# Side-chain swaps in a minibinder against a LAGLIDADG homing endonuclease

The target is a bacterial homing endonuclease LAGLIDADG domain-containing protein.

Target sequence: MKNISSEQKSYLAGFLDGDGSIYVRLKPNITYKFGYQMIAYVAFFQSAKHREEFERVCKLIPFGMMRIRKDGILEYTISRQEEIIEFLLQIKNYLVMKKPQAELVLEVMKLRKDIQTQKDFNVLMNKIDQFRELNYSKKRKIREPVETIC

Starting binder: QIYYYDKEDLKKQYDEMLEIAKDNKRLRKYIEEAFDNMGDEEDIMDFMFLYDQLLDDDDFLFKQ

Predicted complex (target, then binder):
Amino acid sequence: MKNISSEQKSYLAGFLDGDGSIYVRLKPNITYKFGYQMIAYVAFFQSAKHREEFERVCKLIPFGMMRIRKDGILEYTISRQEEIIEFLLQIKNYLVMKKPQAELVLEVMKLRKDIQTQKDFNVLMNKIDQFRELNYSKKRKIREPVETIC
Amino acid sequence: QIYYYDKEDLKKQYDEMLEIAKDNKRLRKYIEEAFDNMGDEEDIMDFMFLYDQLLDDDDFLFKQ
Repeated sequence: MKNISSEQKSYLAGFLDGDGSIYVRLKPNITYKFGYQMIAYVAFFQSAKHREEFERVCKLIPFGMMRIRKDGILEYTISRQEEIIEFLLQIKNYLVMKKPQAELVLEVMKLRKDIQTQKDFNVLMNKIDQFRELNYSKKRKIREPVETIC
Repeated sequence: QIYYYDKEDLKKQYDEMLEIAKDNKRLRKYIEEAFDNMGDEEDIMDFMFLYDQLLDDDDFLFKQ
């Protein structure tokens, strides 16, 4: 990947903190070895009335997919695992609100690469549970940015 | 840049997925049901995640 400037990394991190999402979960799927599909992504959202500006920002990222939803929301998603890793490694140190989530997803990606047995998969499941608890913990810290239905 | 907004826009990806899964009857059936039953925005996102993982030759897919 061509290096983007530290100013551009800071901007993307601020945008991700404000209008983005870092996400991982397990979805039951019998076509997978351990009965679950791991779903992970980094996404940015914006109203379609800011389309030109949103597209200009997303062009800083050399991968990912743009979707135009019928409800008028633009969605830019990075969902391929190596691209998620590359992106998060570039910007994680500029994140304020979502740095813990970025660190946990990077750890999840590392664990996933080394899975050989059911026991290894169970370790991954526990780590993903920690990620979801971090996003939903109302008792330990201020409420996280909305990670609601995307 | 890829732009789409409903399942009719995903017909190409659907056909590609079925070709990838041609020797895996269980996976092919899952793909067909996921496409046929696709209704809301979450279903569309989930379908594209499966597509991306098929392209990545994900080691966790049953037919590896």

All structures and binding outcomes here are computational predictions, and none has been measured.

## Design 1: Q1G/K63R

After Q1G/K63R, the binder is predicted to bind much tighter. In its C-terminal tail, R63 rests against target T31, where lysine had no lasting partner. Position 1 stays free, but neighboring I2 moves from target M65 to E55, C58 and K59. Either end could account for the gain. This design becomes the template, the running best on which further swaps are made.

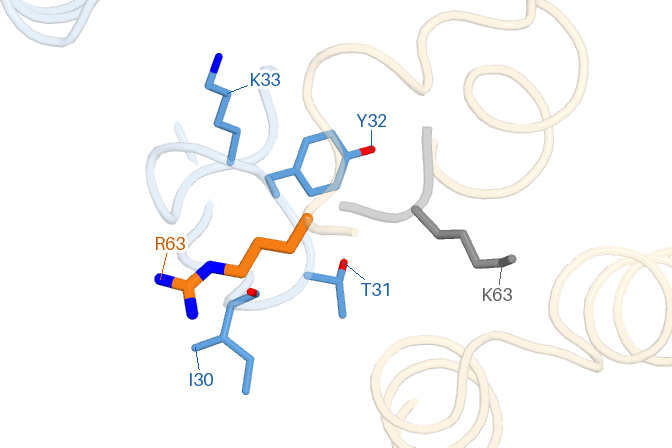
K63R beside target I30, T31, Y32 and K33, with the old side chain gray, the new one orange and the target blue. Only one of the repeated predictions is pictured each time, with dashes for its possible hydrogen bonds; the discussion ignores those that don't recur across predictions.

## Design 2: I2N/E41D/D57L

I'd call I2N/E41D/D57L a heavy loser for predicted binding. Binder I2 nestles among target E55, C58, K59, M66 and Y76, whereas polar N2 lies against M65 instead. In helix 3, D41 retains the salt bridge to target R67 but lacks glutamate's contacts with R69 and K70. Position 57 stays unengaged. The template stands.

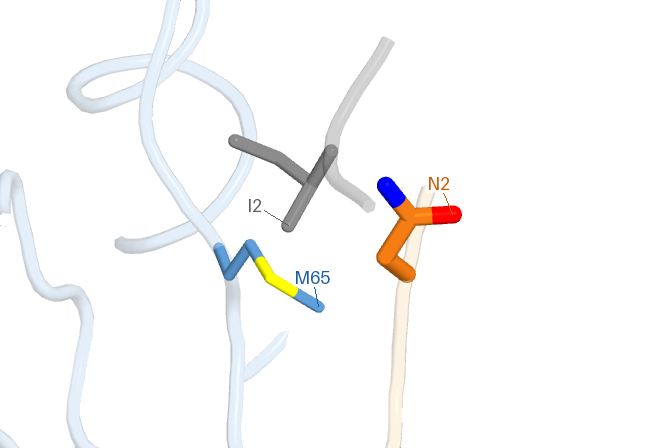
I2N near target M65, with the old binder overlaid on the new pose.

## Design 3: Y4D/L61I

The computed verdict on Y4D/L61I is sharply reduced binding. Template Y4 hydrogen-bonds to target R51 and E55 and covers M66 and I68, while binder L61 meets target K33 and R112. The variant cannot be placed reliably, so its contacts are unknown. Losing the ring and putting an acid near target E55 may both hurt.

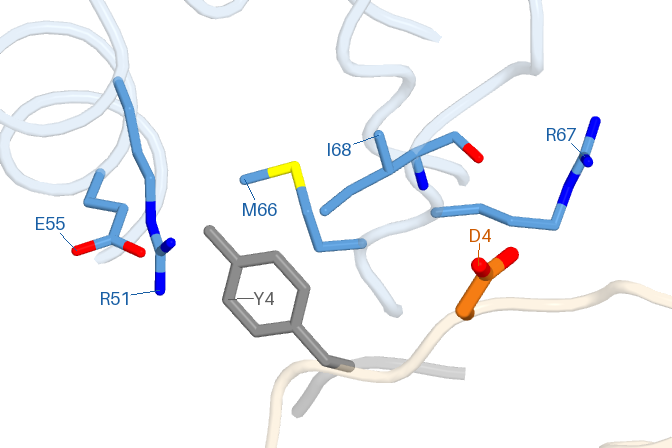
Y4D laid onto the earlier pose, with target R51, E55, M66, R67 and I68.

## Design 4: I2N/D52S/F62Y

Modelling I2N/D52S/F62Y suggests far poorer binding. Binder N2 again leaves the isoleucine's niche, and Y4 loses its hydrogen bond to target R51. Binder S52 preserves the bond to target S79, while Y62 only grazes target T31 where phenylalanine leaned on Y32. The disturbed N-terminus is a plausible cause, though no swap is isolated.

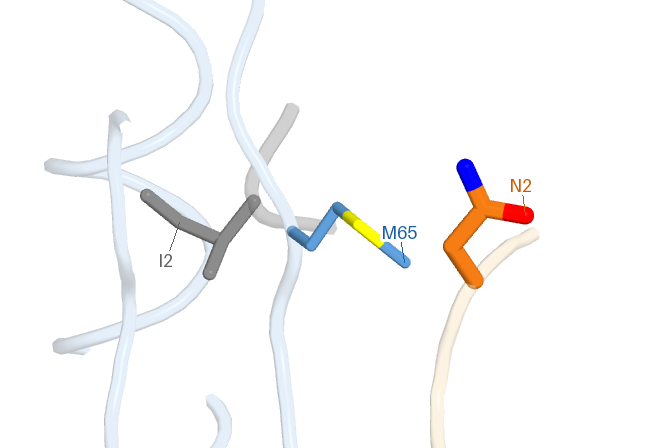
I2N beside target M65, with the old binder superimposed on the new pose.

## Design 5: M48Y/Q53Y/R63H

M48Y/Q53Y/R63H is predicted to render the binder far less sticky toward the target. In the template, M48 touches target M65, Q53 hydrogen-bonds to target Y32, Q37 and M38, and R63 meets target T31. No trustworthy complex emerges for the variant. Two bulky rings may crowd the binding face of helix 3.

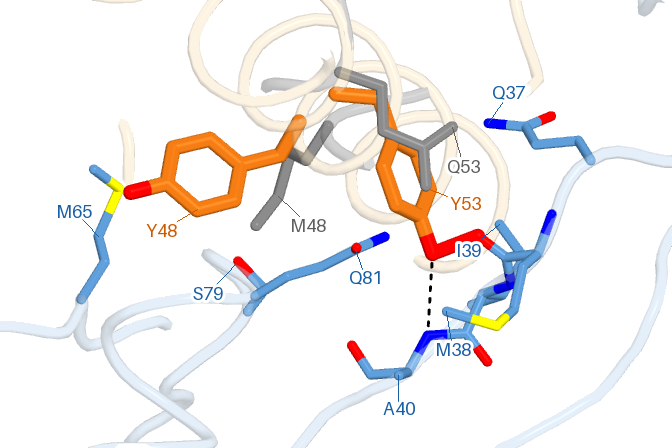
Q53Y and M48Y among target Q37, M38, I39, M65 and S79.

## Design 6: Y5L/E41D/F62Y

After Y5L/E41D/F62Y, the binder is expected to bind tighter. L5 preserves tyrosine's contacts with target M65, M66 and R67, so a ring seems unnecessary there. Binder D41 keeps the salt bridge to target R67 and lies along R69 and K70. Binder Y62 and G39 gain backbone hydrogen bonds to target K33 and K70, respectively. All three swaps enter the template, although two appeared earlier in losing combinations.

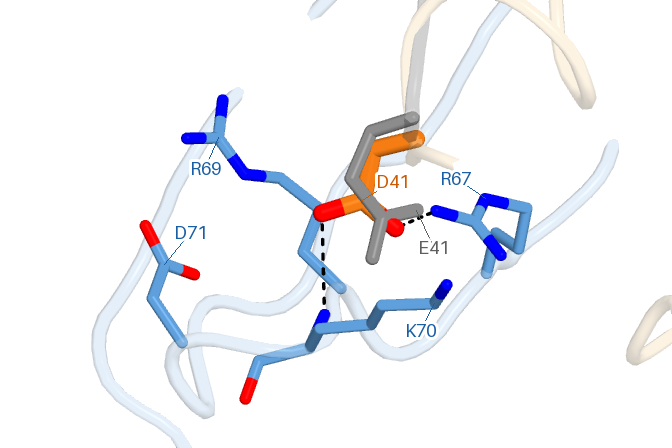
E41D with target R67, R69, K70 and D71.

## Design 7: L5I/D59Y/Y62I

I'd call L5I/D59Y/Y62I a loser for predicted binding. Binder I5 makes the same contacts as leucine, and position 59 has no stable partner before or after. I62 trades the backbone bond to target K33 for contact with T31 and Y32, while binder L61 picks up that bond. These contacts do not explain the decline.

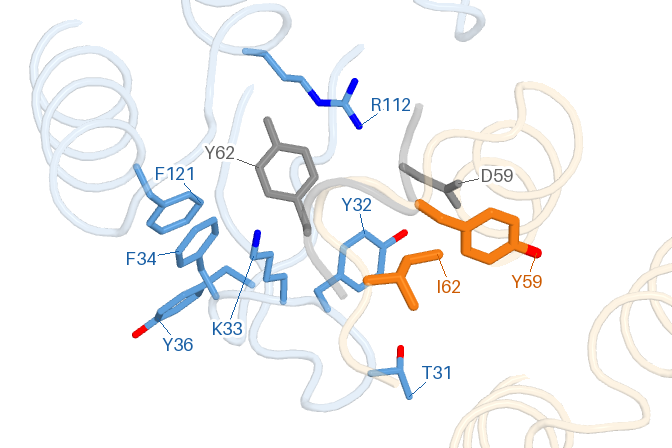
Y62I and D59Y with target T31, Y32, K33, F34 and R112.

## Design 8: L5G/D41W/Q64V

The computed verdict on L5G/D41W/Q64V is greatly reduced binding. Glycine removes the side chain lying against target M65 and R67, and tryptophan replaces the acid paired with that arginine. Binder Q64 has no persistent contact to lose. The variant's placement is uncertain, but the first two swaps look the likelier causes.

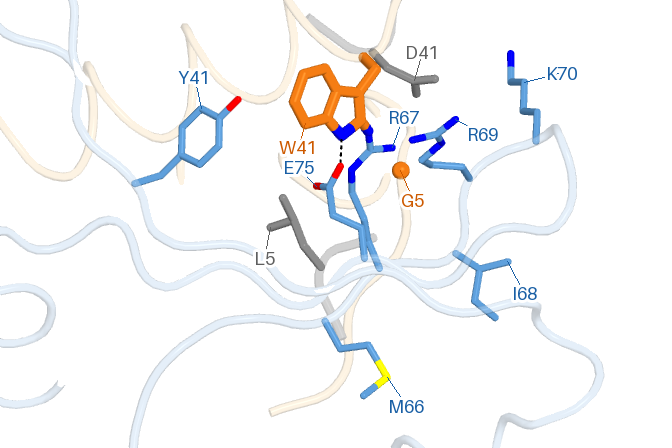
D41W and L5G near target M66, R67, I68, R69 and K70.

## Design 9: L5E/D46E

Modelling L5E/D46E suggests much poorer binding. Binder E46 still forms salt bridges with target R25 and K27. E5, however, exchanges leucine's contacts for a backbone hydrogen bond to target R67, and binder I2 leaves target E55, C58 and K59. A hydrophobic side chain at position 5 may keep the N-terminal loop aligned.

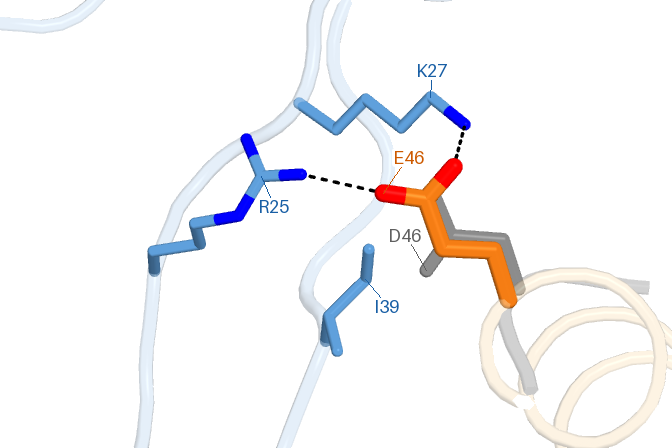
D46E with target R25, K27 and I39.

## Design 10: Y3E/F60S

Y3E/F60S is predicted to make the binder stickier toward the target. E3 retains tyrosine's contact with target M65 and its backbone pairing with M66. In the tail, F60 had no steady partner, and S60 just brushes target K33. Elsewhere, binder M48 reaches target T77 and D57 bonds to target Y32, as binder Q53 releases that tyrosine. The benefit may therefore be indirect. Both swaps join the template.

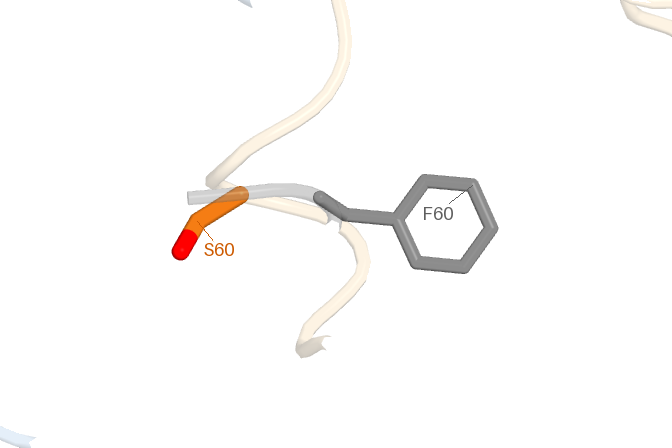
F60S, with no target residue near enough to be drawn.

## Design 11: Y30D/D41R/M48F

After Y30D/D41R/M48F, the binder is predicted to bind far more loosely. Helix 2 loses the tyrosine resting on target N29 and T31, and helix 3 loses the methionine against target M65 and T77. Binder R41 would face target R67, R69 and K70, all positive. Repulsion is plausible, but there is no dependable pose to confirm it.

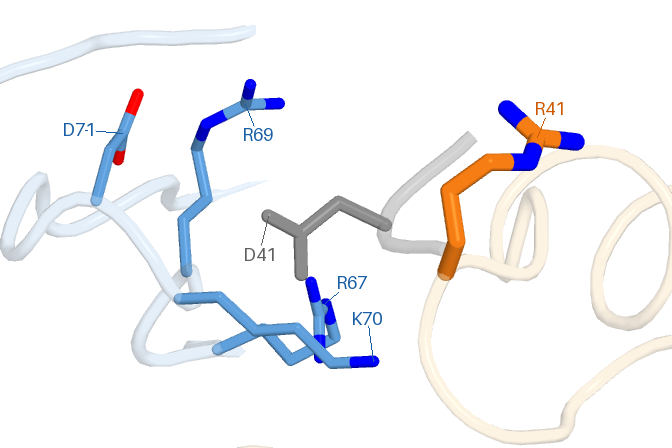
D41R laid onto the earlier pose, beside target R67, R69, K70 and D71.

## Design 12: E3T/D46Y/D57K

I'd call E3T/D46Y/D57K a big loser for modelled binding. Binder T3 keeps the existing contacts. Y46 touches target K27, Q37 and I39 but forfeits the salt bridges to R25 and K27. Binder K57 loses aspartate's links to target Y32 and R112. The new ring contacts apparently cannot make up for the missing charge pairs.

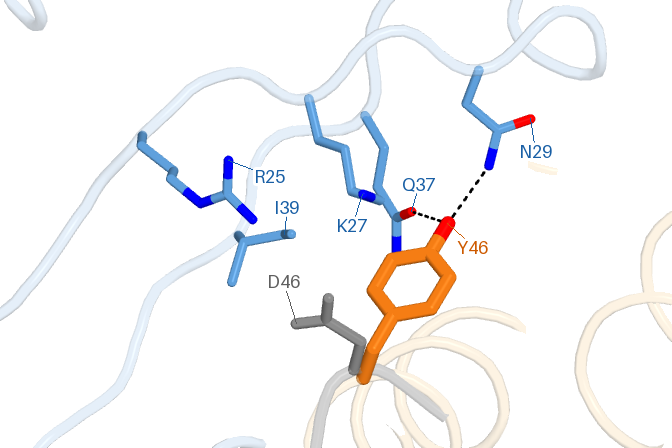
D46Y among target R25, K27, N29, Q37 and I39.

## Design 13: E3D/S60N/Y62S

The predicted verdict on E3D/S60N/Y62S is reduced binding. Binder D3 behaves like glutamate, and N60 gains contacts with target K113 and I115. S62 pairs with the backbone of target K33 but gives up the ring's hold on T31 and Y32. Together with design 7, this hints that position 62 prefers an aromatic residue.

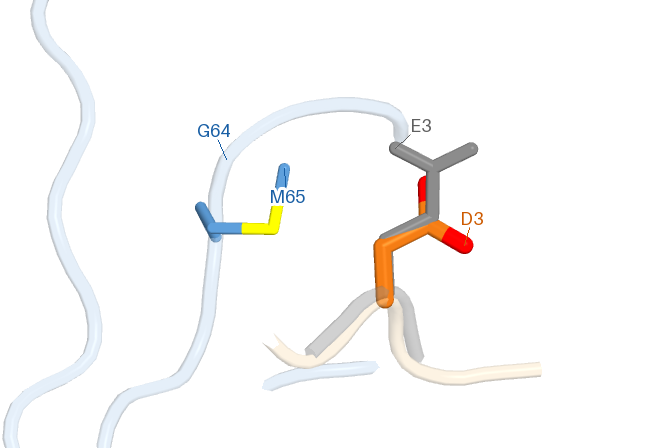
E3D beside target G64 and M65.

## Design 14: I2N/L61F

Modelling I2N/L61F suggests essentially unchanged binding. Of isoleucine's partners, N2 keeps only target E55 and K59, while binder F61 shifts from target I115 to R112. The backbone of binder G1 now bonds to target C58, I61 and Y76, which may explain why I2N is tolerated here, unlike in designs 2 and 4. The template stays.

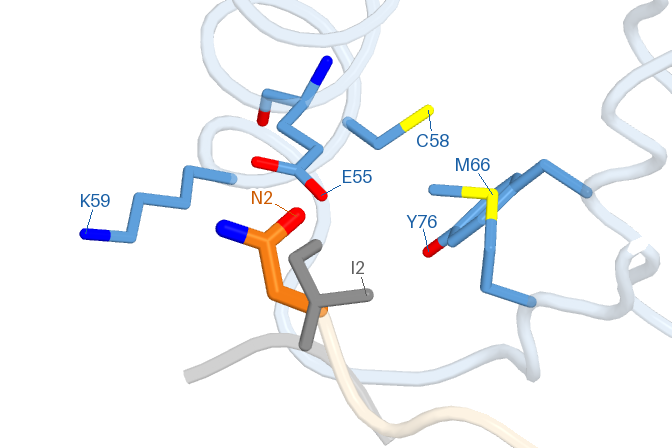
I2N among target E55, C58, K59, M66 and Y76.

## Design 15: Y4R/L55N/R63M

Y4R/L55N/R63M is expected to leave the binder much less sticky. R4 abandons tyrosine's site at target R51 and E55 for K70, and binder I2 slips from its niche. N55 scarcely reaches target R80, which leucine lay against. Binder M63 keeps the backbone pairing with target T31 but lacks arginine's hydrogen bonds to the I30 and Y32 backbones. Any of these losses could contribute.

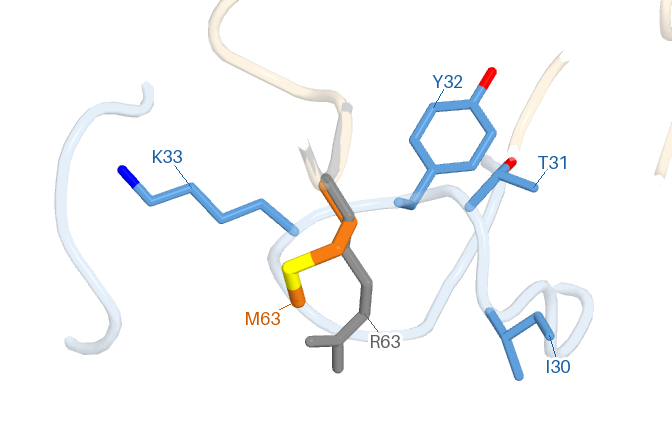
R63M with target I30, T31, Y32 and K33.

## Design 16: D52S/Q53D/D57L

After D52S/Q53D/D57L, the binder is predicted to bind tighter. D53 takes over binder D57's salt bridge to target R112 and hydrogen bond to Y32, while still bonding to target Q37. Binder L57 now lies against that arginine, and S52 keeps the bond to target S79. Moving the acid onto helix 3 may let the swaps cooperate, since D52S and D57L each appeared in a losing design. All three enter the template.

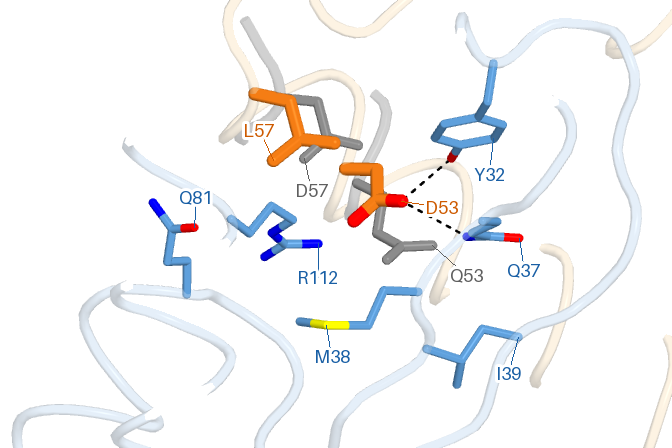
Q53D and D57L with target Y32, Q37, M38, I39, Q81 and R112.

## Design 17: D41Q/L50I/S52D

I'd call D41Q/L50I/S52D a severe loser for predicted binding. Neutral Q41 loses the salt bridge to target R67, and nearby binder G39, I44 and M45 also shed contacts. I50 leaves target Y32 and only skims Q37, while binder D52 still bonds to target S79. The lost charge at position 41 is my leading suspect.

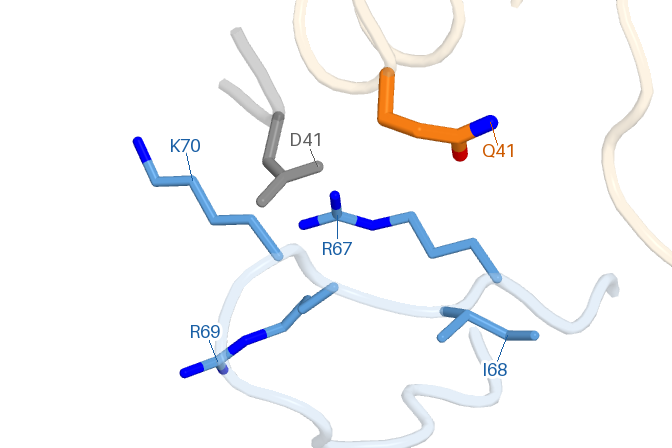
D41Q beside target R67, I68, R69 and K70.

## Design 18: D56N/L57V/R63N

The computed verdict on D56N/L57V/R63N is reduced binding. N56 gives up the salt bridge to target R80, and the shorter V57 hardly reaches target R112. Binder N63 reproduces arginine's contacts with target I30, T31 and Y32, so the other two swaps more likely carry the cost. The template is retained.

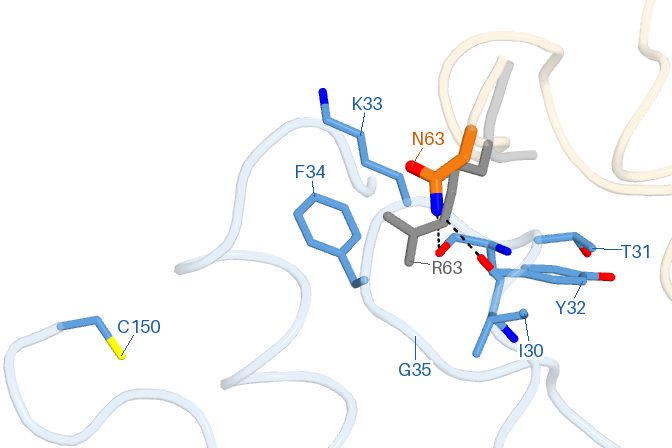
R63N near target I30, T31, Y32 and K33.

## The resulting binder

Design 16 is the best overall and is predicted to bind far better than the start. It carries Q1G/Y3E/Y5L/E41D/D52S/Q53D/D57L/F60S/F62Y/K63R.

Final sequence: GIEYLDKEDLKKQYDEMLEIAKDNKRLRKYIEEAFDNMGDDEDIMDFMFLYSDLLDLDDSLYRQ

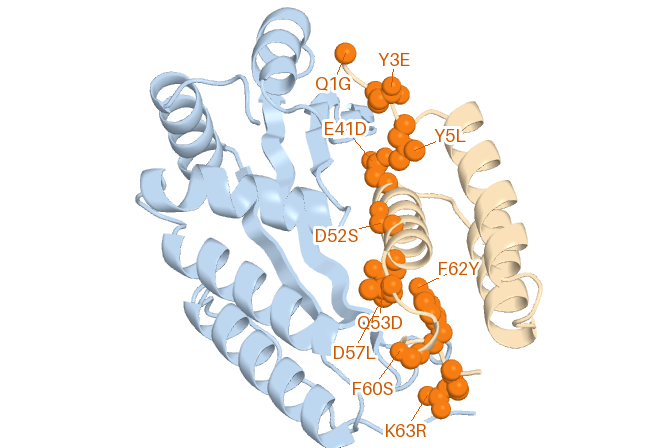
The final complex, with the target pale blue, the binder pale orange and side chains that differ from the start as orange spheres.

## What this target wants

Every design combines swaps, so preferences at single positions are inferences.

Along helix 3, the predictions favor acids facing the target's basic residues: binder D41 for target R67, D46 for R25 and K27, D53 for R112, and D56 for R80. Between them, hydrophobic binder M45, M48 and F49 cover the target's strands, and L50 meets target Y32. Serine suffices at position 52, and leucine suits 57 alongside D53.

In the N-terminal loop, they favor isoleucine at 2 near target C58 and Y76, tyrosine at 4 bonding to target R51 and E55, and leucine at 5 against target M65 and R67. Position 3 keeps its backbone pairing with several different side chains.

Around the target loop from N29 to K33, they favor binder Y30, an aromatic residue at 62 and a hydrogen-bond donor such as arginine at 63. Position 60 needs no ring.

The predictions argue against removing or reversing the charges at binder 41, 46 and 56, placing charged residues at 4 or 5 or glycine at 5, and adding bulky rings at 41, 46, 48 or 53.